# Side-chain choices in a minibinder for Centromere protein X

The surface that this binder covers on Centromere protein X from Spiruromorpha is largely helical. Leucine, isoleucine, valine, methionine and phenylalanine give it a broadly hydrophobic character, while charged and polar residues offer salt bridges and hydrogen bonds. The binder is a 91-residue protein with four helices. All structures and outcomes here come from computation, not from measurements of binding.

Target sequence: MKKTRAIREGTVRRCLLLRHSKAANSFSNDIVYILTQIVNDIVKEIMLRSASNAQENCSERVELENLYRILPQSFTDFNL

Starting binder sequence: SLSKKELFKLLKDAGEAKRELGEEGLKKQGYKSAEELFELGMAKITKDSSPEEIEQSIDNFLSQIPDSDDFEFSAGEMSAMFIFADFAEQL

Predicted complex (target, then binder):
């Protein structure tokens, strides 16, 4: 299967280090991998939903308003 | 294994950290704002785009760069920083 991941595990680990400087070294590679897969899935789904919202409103292009309109339901759907 | 609550907290913390890293990194490198990057990622999507064309455009945007030898961030990583910041703001 072709790799479609955009956000890399190193980037996710670095973000965890910034927030949890000493504790982030304890995150296993498995945990970081799972978080990375979840983040990539969420990012793609949010972008897809934003585009769908723009088309539902007959907008000529996708705007930040479309993103903001779909975020509350997306958080609910993702259990965020 | 992680509980659902612990996974949610880690995602929120990563989003807040990613937003902070992204703003700092963008300033140092002169990159576009997160809003401009979202708009660039969506630029080819129109009211006439099919669902398949939309998905392909998003996949292409998210997977582009690292073919650029001169940049530290890919377009997908920049869009993710924007979306992580929105996670933190919505909570």
């Amino acid at each position: 299967m072709k790799k479609t991941r955009a956000i890399r595990e190193g980037t996710v680990r670095r973000c965890l280090l910034l927030r949890h400087s000493k504790a982030a070294n304890s995150f296993s590679n498995d945990i970081v991998y799972i978080l990375t897969q979840i983040v990539n899935d969420i990012v793609k789904e949010i972008m897809l939903r934003s585009a769908s919202n723009a088309q539902e409103n007959c907008s000529e292009r996708v705007e930040l308003e479309n993103l903001y309109r779909i975020l509350p339901q997306s958080f609910t759907d993702f259990n965020l | 294994s992680l509980s659902k609550k612990e996974l949610f907290k880690l995602l929120k913390d990563a989003g807040e950290a990613k937003r902070e890293l992204g703003e700092e990194g963008l300033k140092k490198q002169g990159y576009k704002s997160a809003e401009e990057l979202f708009e660039l990622g969506m630029a080819k999507i129109t009211k006439d785009s099919s669902p398949e064309e939309i998905e392909q455009s998003i996949d292409n945007f998210l997977s582009q760069i690292p073919d650029s030898d001169d940049f530290e961030f890919s377009a997908g990583e920049m869009s993710a920083m924007f979306i992580f910041a929105d996670f933190a703001e919505q909570l």

In the starting model, binder helix 1 lies against target residues including Leu16, Arg19 and Leu35, and helix 2 meets target Val62 and Leu64. Helix 3 covers target Lys44, Met47 and Leu48, while helix 4 reaches from target Ile7 to Phe75. Each round alters the best design so far, called the incumbent, and is judged against it.

## Helices 2 and 4, and the start of helix 1

Round 1 makes the change G76A in helix 4, which is expected to enhance affinity greatly. Binder Gly76 has no stable partner, and Ala76 only grazes target Ala6. Elsewhere, binder Phe8, Lys18 and Phe38 gain contacts with target Phe75, Ile7 and Glu63, respectively, while binder Glu16 loses its salt bridge to target Arg19. Alanine favors a helix more than glycine does, so the benefit may come from a steadier backbone. This variant becomes the incumbent.

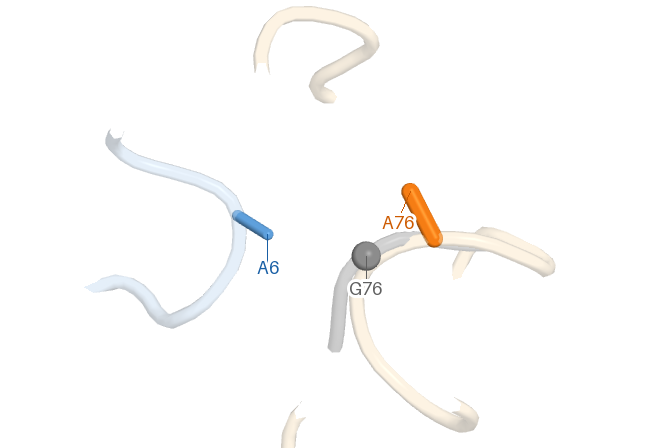
G76A beside target Ala6, with the old side chain in gray, the new one in orange and the target in blue. Here and below, any dashes link polar atoms that lie close in one sampled model; the text goes by what most predictions agree on, which may be fewer bonds.

Round 2 combines F38W/E77Y, in helices 2 and 4, and is expected to reduce affinity sharply. In the incumbent, binder Phe38 rests against target Val62, Glu63, Leu64 and Leu67. Binder Glu77 forms a salt bridge with target Arg8 and hydrogen bonds with that residue's backbone and with target Thr11. The variant cannot be placed reliably on the target. Extra bulk at one site or lost charge at the other could be responsible.

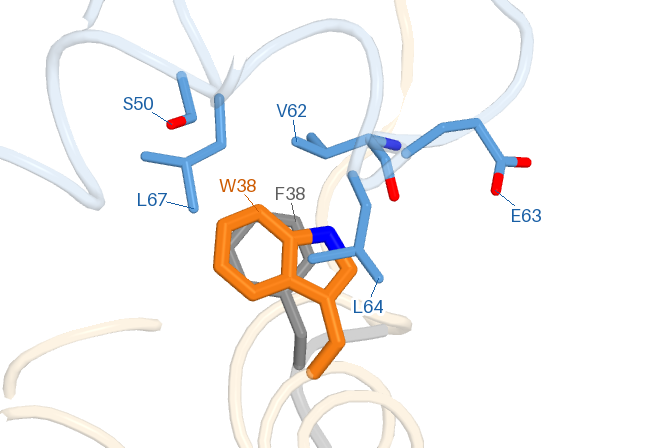
F38W with target Ser50, Val62, Glu63, Leu64 and Leu67.

In round 3, L11P/E35D alters helices 1 and 2, and a large reduction in affinity is expected. Binder Leu11 lies against target Leu35 and Ile38, whereas Pro11 merely brushes target Leu18 in a shifted pose. Binder Asp35 keeps the glutamate's contact with target Leu64 and adds a hydrogen bond to target Tyr68. Proline lacks a backbone hydrogen-bond donor and may distort helix 1, which loses other contacts too, but its effect is not isolated.

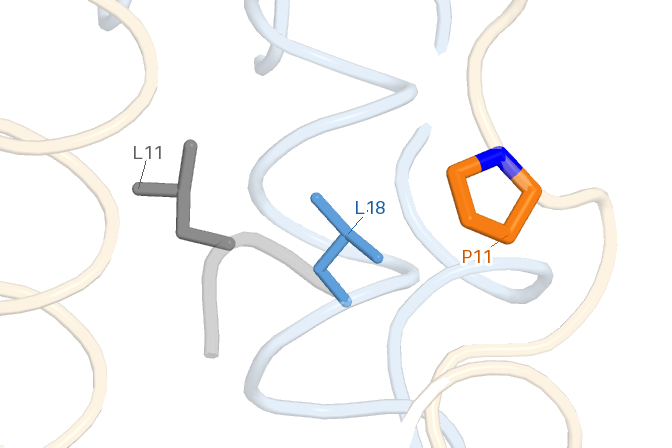
L11P near target Leu18, with the old binder superimposed on the new pose.

Round 4 introduces F8R in helix 1, a change expected to reduce affinity substantially. Binder Phe8 contacts target Phe75 and Leu80. The arginine still meets Leu80 and hydrogen bonds to the backbone of target Asn79, but it gives up Phe75. Binder Leu11, Ala17 and Lys18 also lose contacts. The lost packing plausibly outweighs the gains, which include the restored salt bridge to target Arg19.

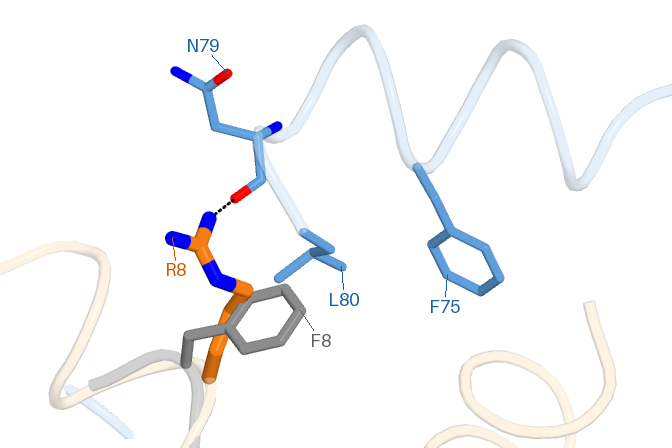
F8R with target Phe75, Asn79 and Leu80.

## The middle of helix 1 and the patch around target Leu64

Round 5 tests A14I, and affinity is expected to be enhanced. Binder Ala14 scarcely reaches target Cys15 and Leu16, while Ile14 settles against both and extends to target Leu35. The larger hydrophobic side chain appears to fill space that alanine leaves open. Nearby, binder Glu16 pairs with target Arg19, and binder Asp13 loses its packing against target His20. The incumbent now carries G76A/A14I.

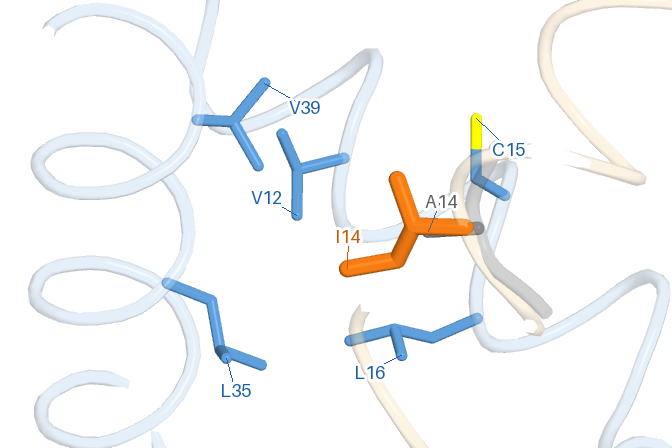
A14I among target Val12, Cys15, Leu16, Leu35 and Val39.

F38L, the change in round 6, is expected to reduce affinity greatly. Where the binder's phenylalanine spans target Val62, Glu63, Leu64 and Leu67, leucine retains only Leu64. Both side chains are hydrophobic, which suggests that this patch also depends on the reach and flat shape of the ring.

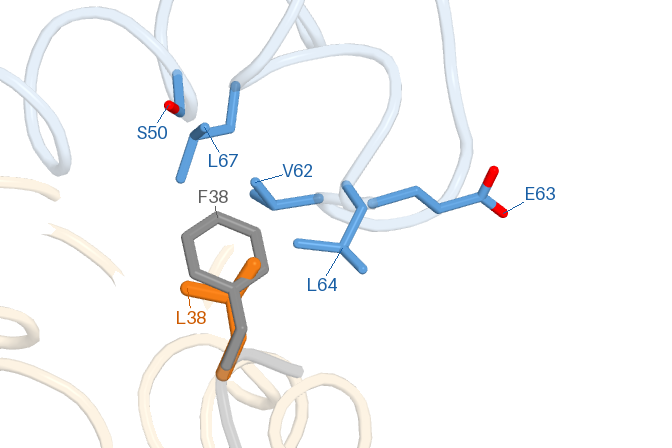
F38L beside target Ser50, Val62, Glu63, Leu64 and Leu67.

## Around target Met47 and the loop before helix 4

Round 7 places F71Y in the loop before helix 4 and is expected to leave affinity about the same. Neither phenylalanine nor tyrosine holds a persistent contact with the target, so the added hydroxyl apparently has little to influence. The incumbent keeps Phe71.

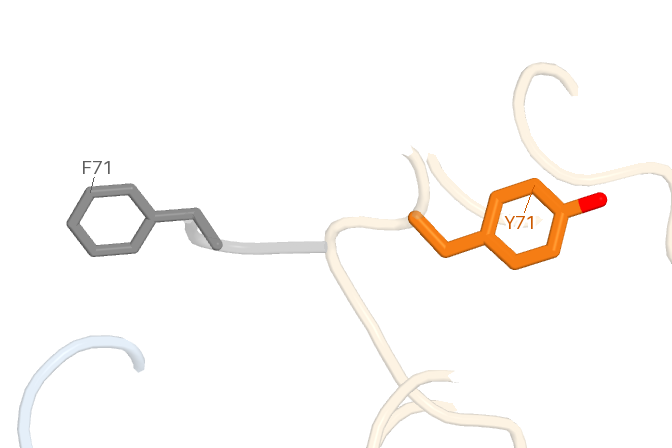
F71Y with the old binder superimposed on the new pose and no target residue near enough to show.

With S63T/I83S, in helices 3 and 4, round 8 is expected to reduce affinity. Binder Ile83 nestles among target Val43, Ile46, Met47 and Leu67, but the small, polar serine only skims the last three. Binder Thr63 also meets target Thr4 more loosely than Ser63 does. Poorer filling of the hydrophobic cluster is a reasonable explanation, although either change may contribute.

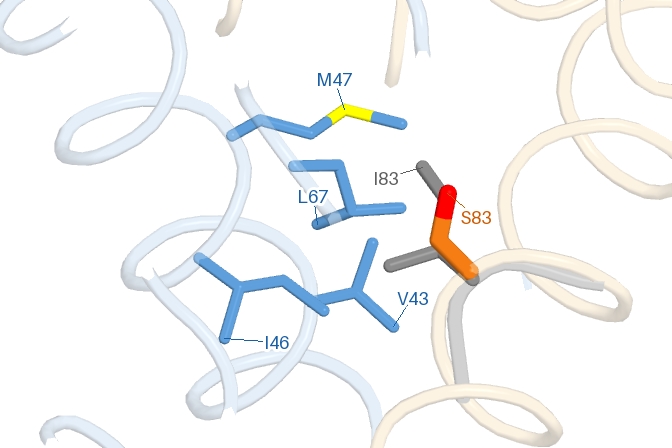
I83S with target Val43, Ile46, Met47 and Leu67.

Round 9 returns to helix 2 with F38R, and a steep reduction in affinity is expected. The model yields no dependable binding arrangement, so the arginine's contacts cannot be described. A flexible, charged side chain is probably a poor substitute for a ring that covers target Val62, Leu64 and Leu67, even with target Glu63 close by.

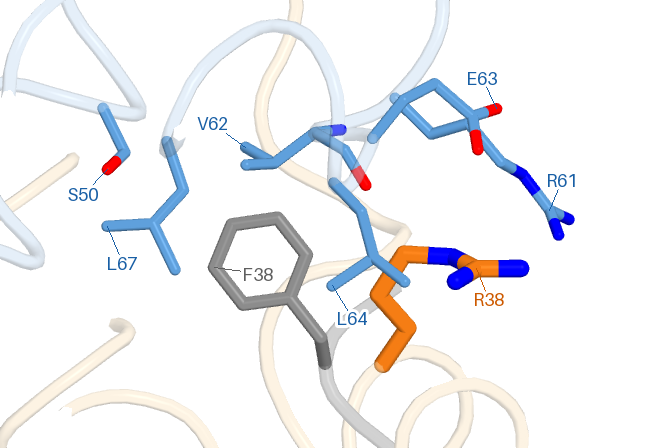
F38R with target Ser50, Arg61, Val62, Glu63, Leu64 and Leu67.

In round 10, I54W in helix 3 is expected to reduce affinity. Binder Ile54 contacts target Ala51, and tryptophan keeps that contact while adding target Ser52 and Gln55. The contacts do not explain the decline, but they show that touching more of the target need not improve a design.

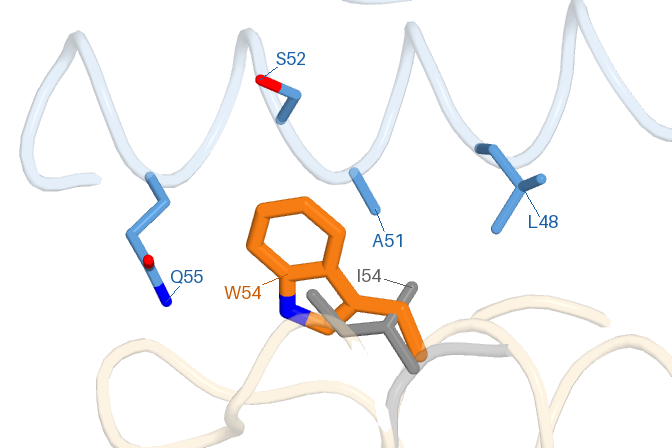
I54W with target Leu48, Ala51, Ser52 and Gln55.

Round 11 makes the loop change D69T, which is expected to reduce affinity. Neither side chain engages the target consistently, although binder Leu21 loses its contact with target Arg14. The effect may be indirect, perhaps through loop shape or the loss of negative charge near a basic stretch of the target.

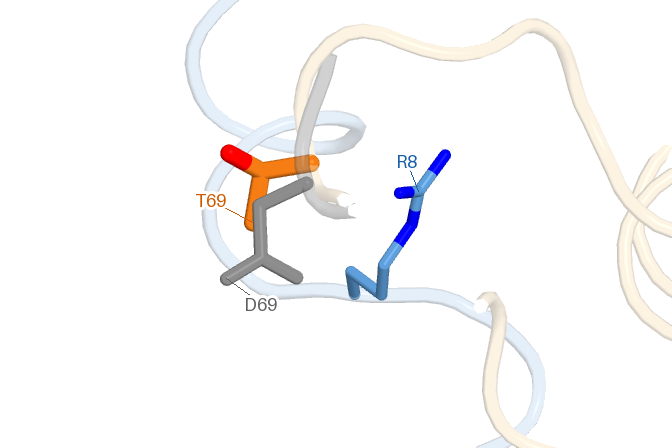
D69T shown with target Arg8.

## The target's amino terminus and binder helix 3

Round 12 tries A76L and is expected to reduce affinity markedly. Binder Ala76 lightly touches target Ala6, whereas leucine finds no lasting contact despite its length. One helical turn away, binder Ala80 loses target Val43. Taken with round 1, this suggests a position suited to a residue that favors a helix but takes up little room.

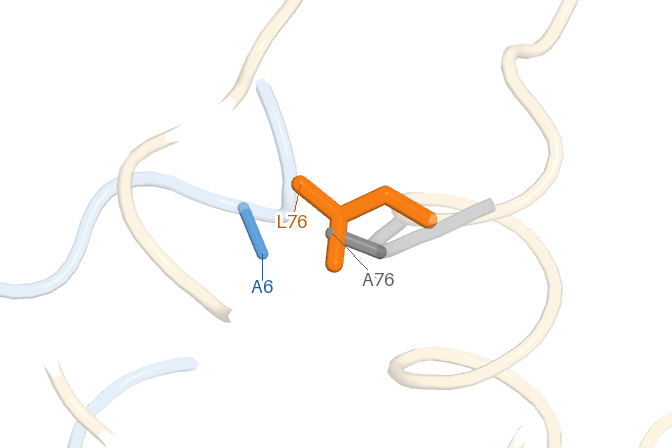
A76L beside target Ala6.

For I58E/F71L, in round 13, the expectation is greatly reduced affinity. Binder Ile58 sits against target Met47 and Leu48, Phe71 has no regular partner, and the variant has no trustworthy modelled pose. Placing a carboxylate against hydrophobic residues is the likelier cause, since burying charge is costly. A contribution from Leu71 cannot be excluded, because the neutral change in round 7 preserves the aromatic ring.

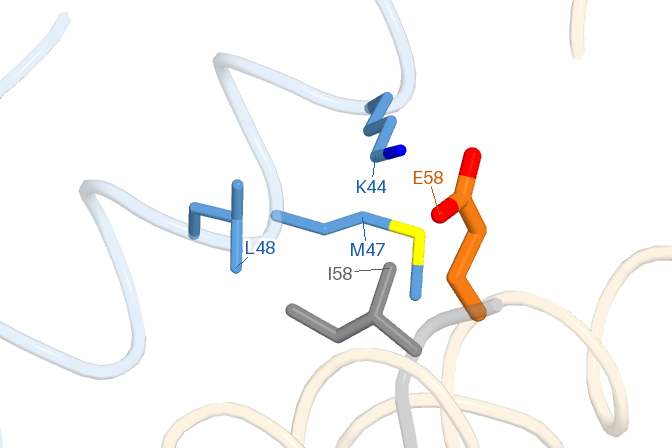
I58E with target Lys44, Met47 and Leu48.

Round 14 brings S63L, which is expected to reduce affinity. Binder Ser63 lies against target Thr4, while leucine makes only glancing contact with target Lys3 and Thr4. Threonine loosens the same contact in round 8, so a small side chain may fit best here. The incumbent remains G76A/A14I.

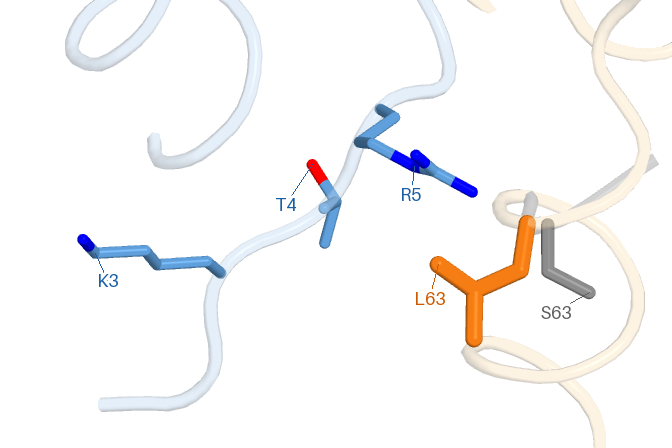
S63L with target Lys3, Thr4 and Arg5.

## Helix 1 and the surfaces around target Gln55 and Leu67

Round 15 pairs F8R/K18M in helix 1, and the combination is expected to enhance affinity. Binder Arg8 replaces the phenylalanine's packing against target Leu80 with a hydrogen bond to its backbone, and binder Leu91 now contacts Leu80. Binder Met18 meets target Ile7 and Cys15, as lysine does, but brings no charge to these nonpolar partners. Both changes enter the incumbent.

It is tempting to credit methionine, given how F8R fares in round 4. However, that round lacks Ile14, and binder Phe8 there has a contact with target Phe75 that is already absent before round 15. K18M is never tested alone, so the gain belongs to the pair.

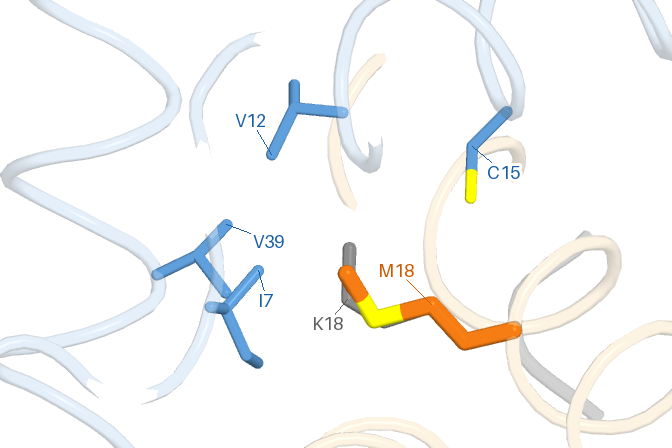
K18M with target Ile7, Val12, Cys15 and Val39.

Round 16 makes K47Y/D59T, with no appreciable change in affinity expected. In the loop after helix 2, binder Tyr47 loses the lysine's salt bridge to target Glu60 but keeps the backbone hydrogen bond to target Gln55. In helix 3, binder Thr59 replaces the aspartate's salt bridge to target Lys44 with a hydrogen bond. These charge pairs may contribute little, or the changes may offset each other. Neither is carried forward.

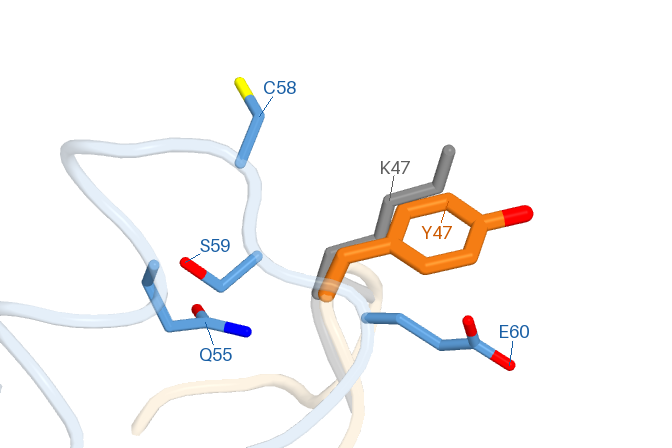
K47Y with target Gln55, Cys58, Ser59 and Glu60.

In round 17, F38N/D86E is expected to reduce affinity severely. Binder Asn38 maintains none of the ring's contacts around target Leu64. In helix 4, binder Glu86 keeps the aspartate's contact with target Leu67 and adds packing and a hydrogen bond with target Tyr68. Loss of the ring probably dominates, in line with rounds 6 and 9, although this round does not separate the changes.

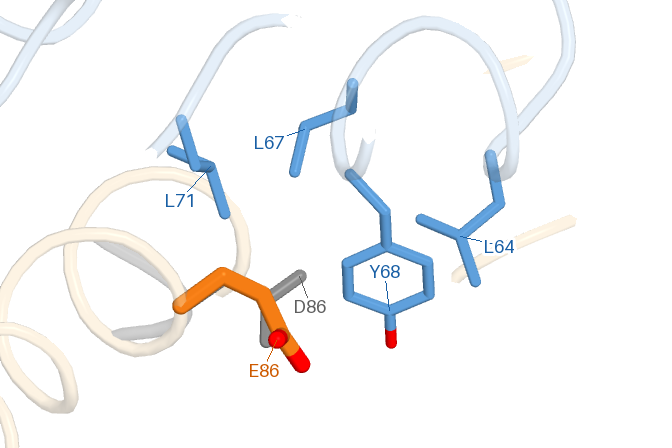
D86E with target Leu64, Leu67, Tyr68 and Leu71.

## The whole interface

The best design in the series is the round 15 variant, carrying F8R/A14I/K18M/G76A. Its interface is modelled with confidence, and its changes together are expected to enhance affinity greatly over the start.

Final binder sequence: SLSKKELRKLLKDIGEAMRELGEEGLKKQGYKSAEELFELGMAKITKDSSPEEIEQSIDNFLSQIPDSDDFEFSAAEMSAMFIFADFAEQL

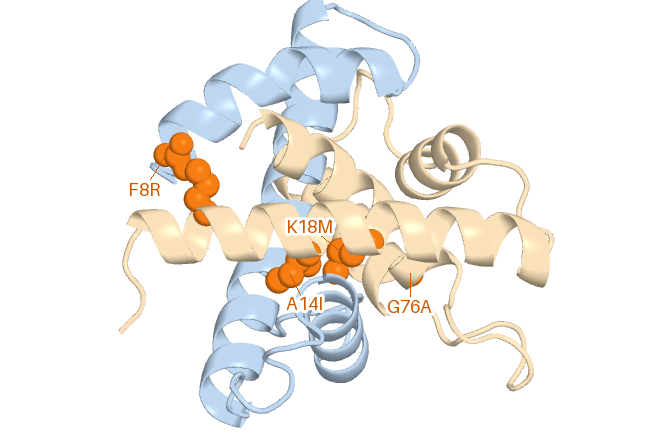
The final complex, with the target in pale blue, the binder in pale orange and side chains that differ from the start as orange spheres.

The predictions favor hydrophobic side chains matched in size and shape to this target. The clearest preferences in the binder are phenylalanine at 38, over target Val62, Leu64 and Leu67; isoleucine at 14, against target Cys15, Leu16 and Leu35; and a compact alanine at 76. Paired changes give less direct support to binder Ile58 and Ile83 around target Met47, Leu11 against target Ile38, and Glu77 beside target Arg8. Binder Arg8 and Met18 are favored as a combination. Binder Phe84 and Phe87, and the loop backbone bonded to target Gln55, also support the modelled interface, although no round removes those contacts.

The predictions disfavor leucine or arginine at binder position 38, and the pairs containing tryptophan or asparagine there also fare poorly. They count against extra bulk at 54, 63 and 76, threonine at 69 and, more tentatively, proline within helix 1 or polar residues at 58 and 83. The favored binder keeps its helices intact and covers the target's hydrophobic patches closely, without crowding their edges.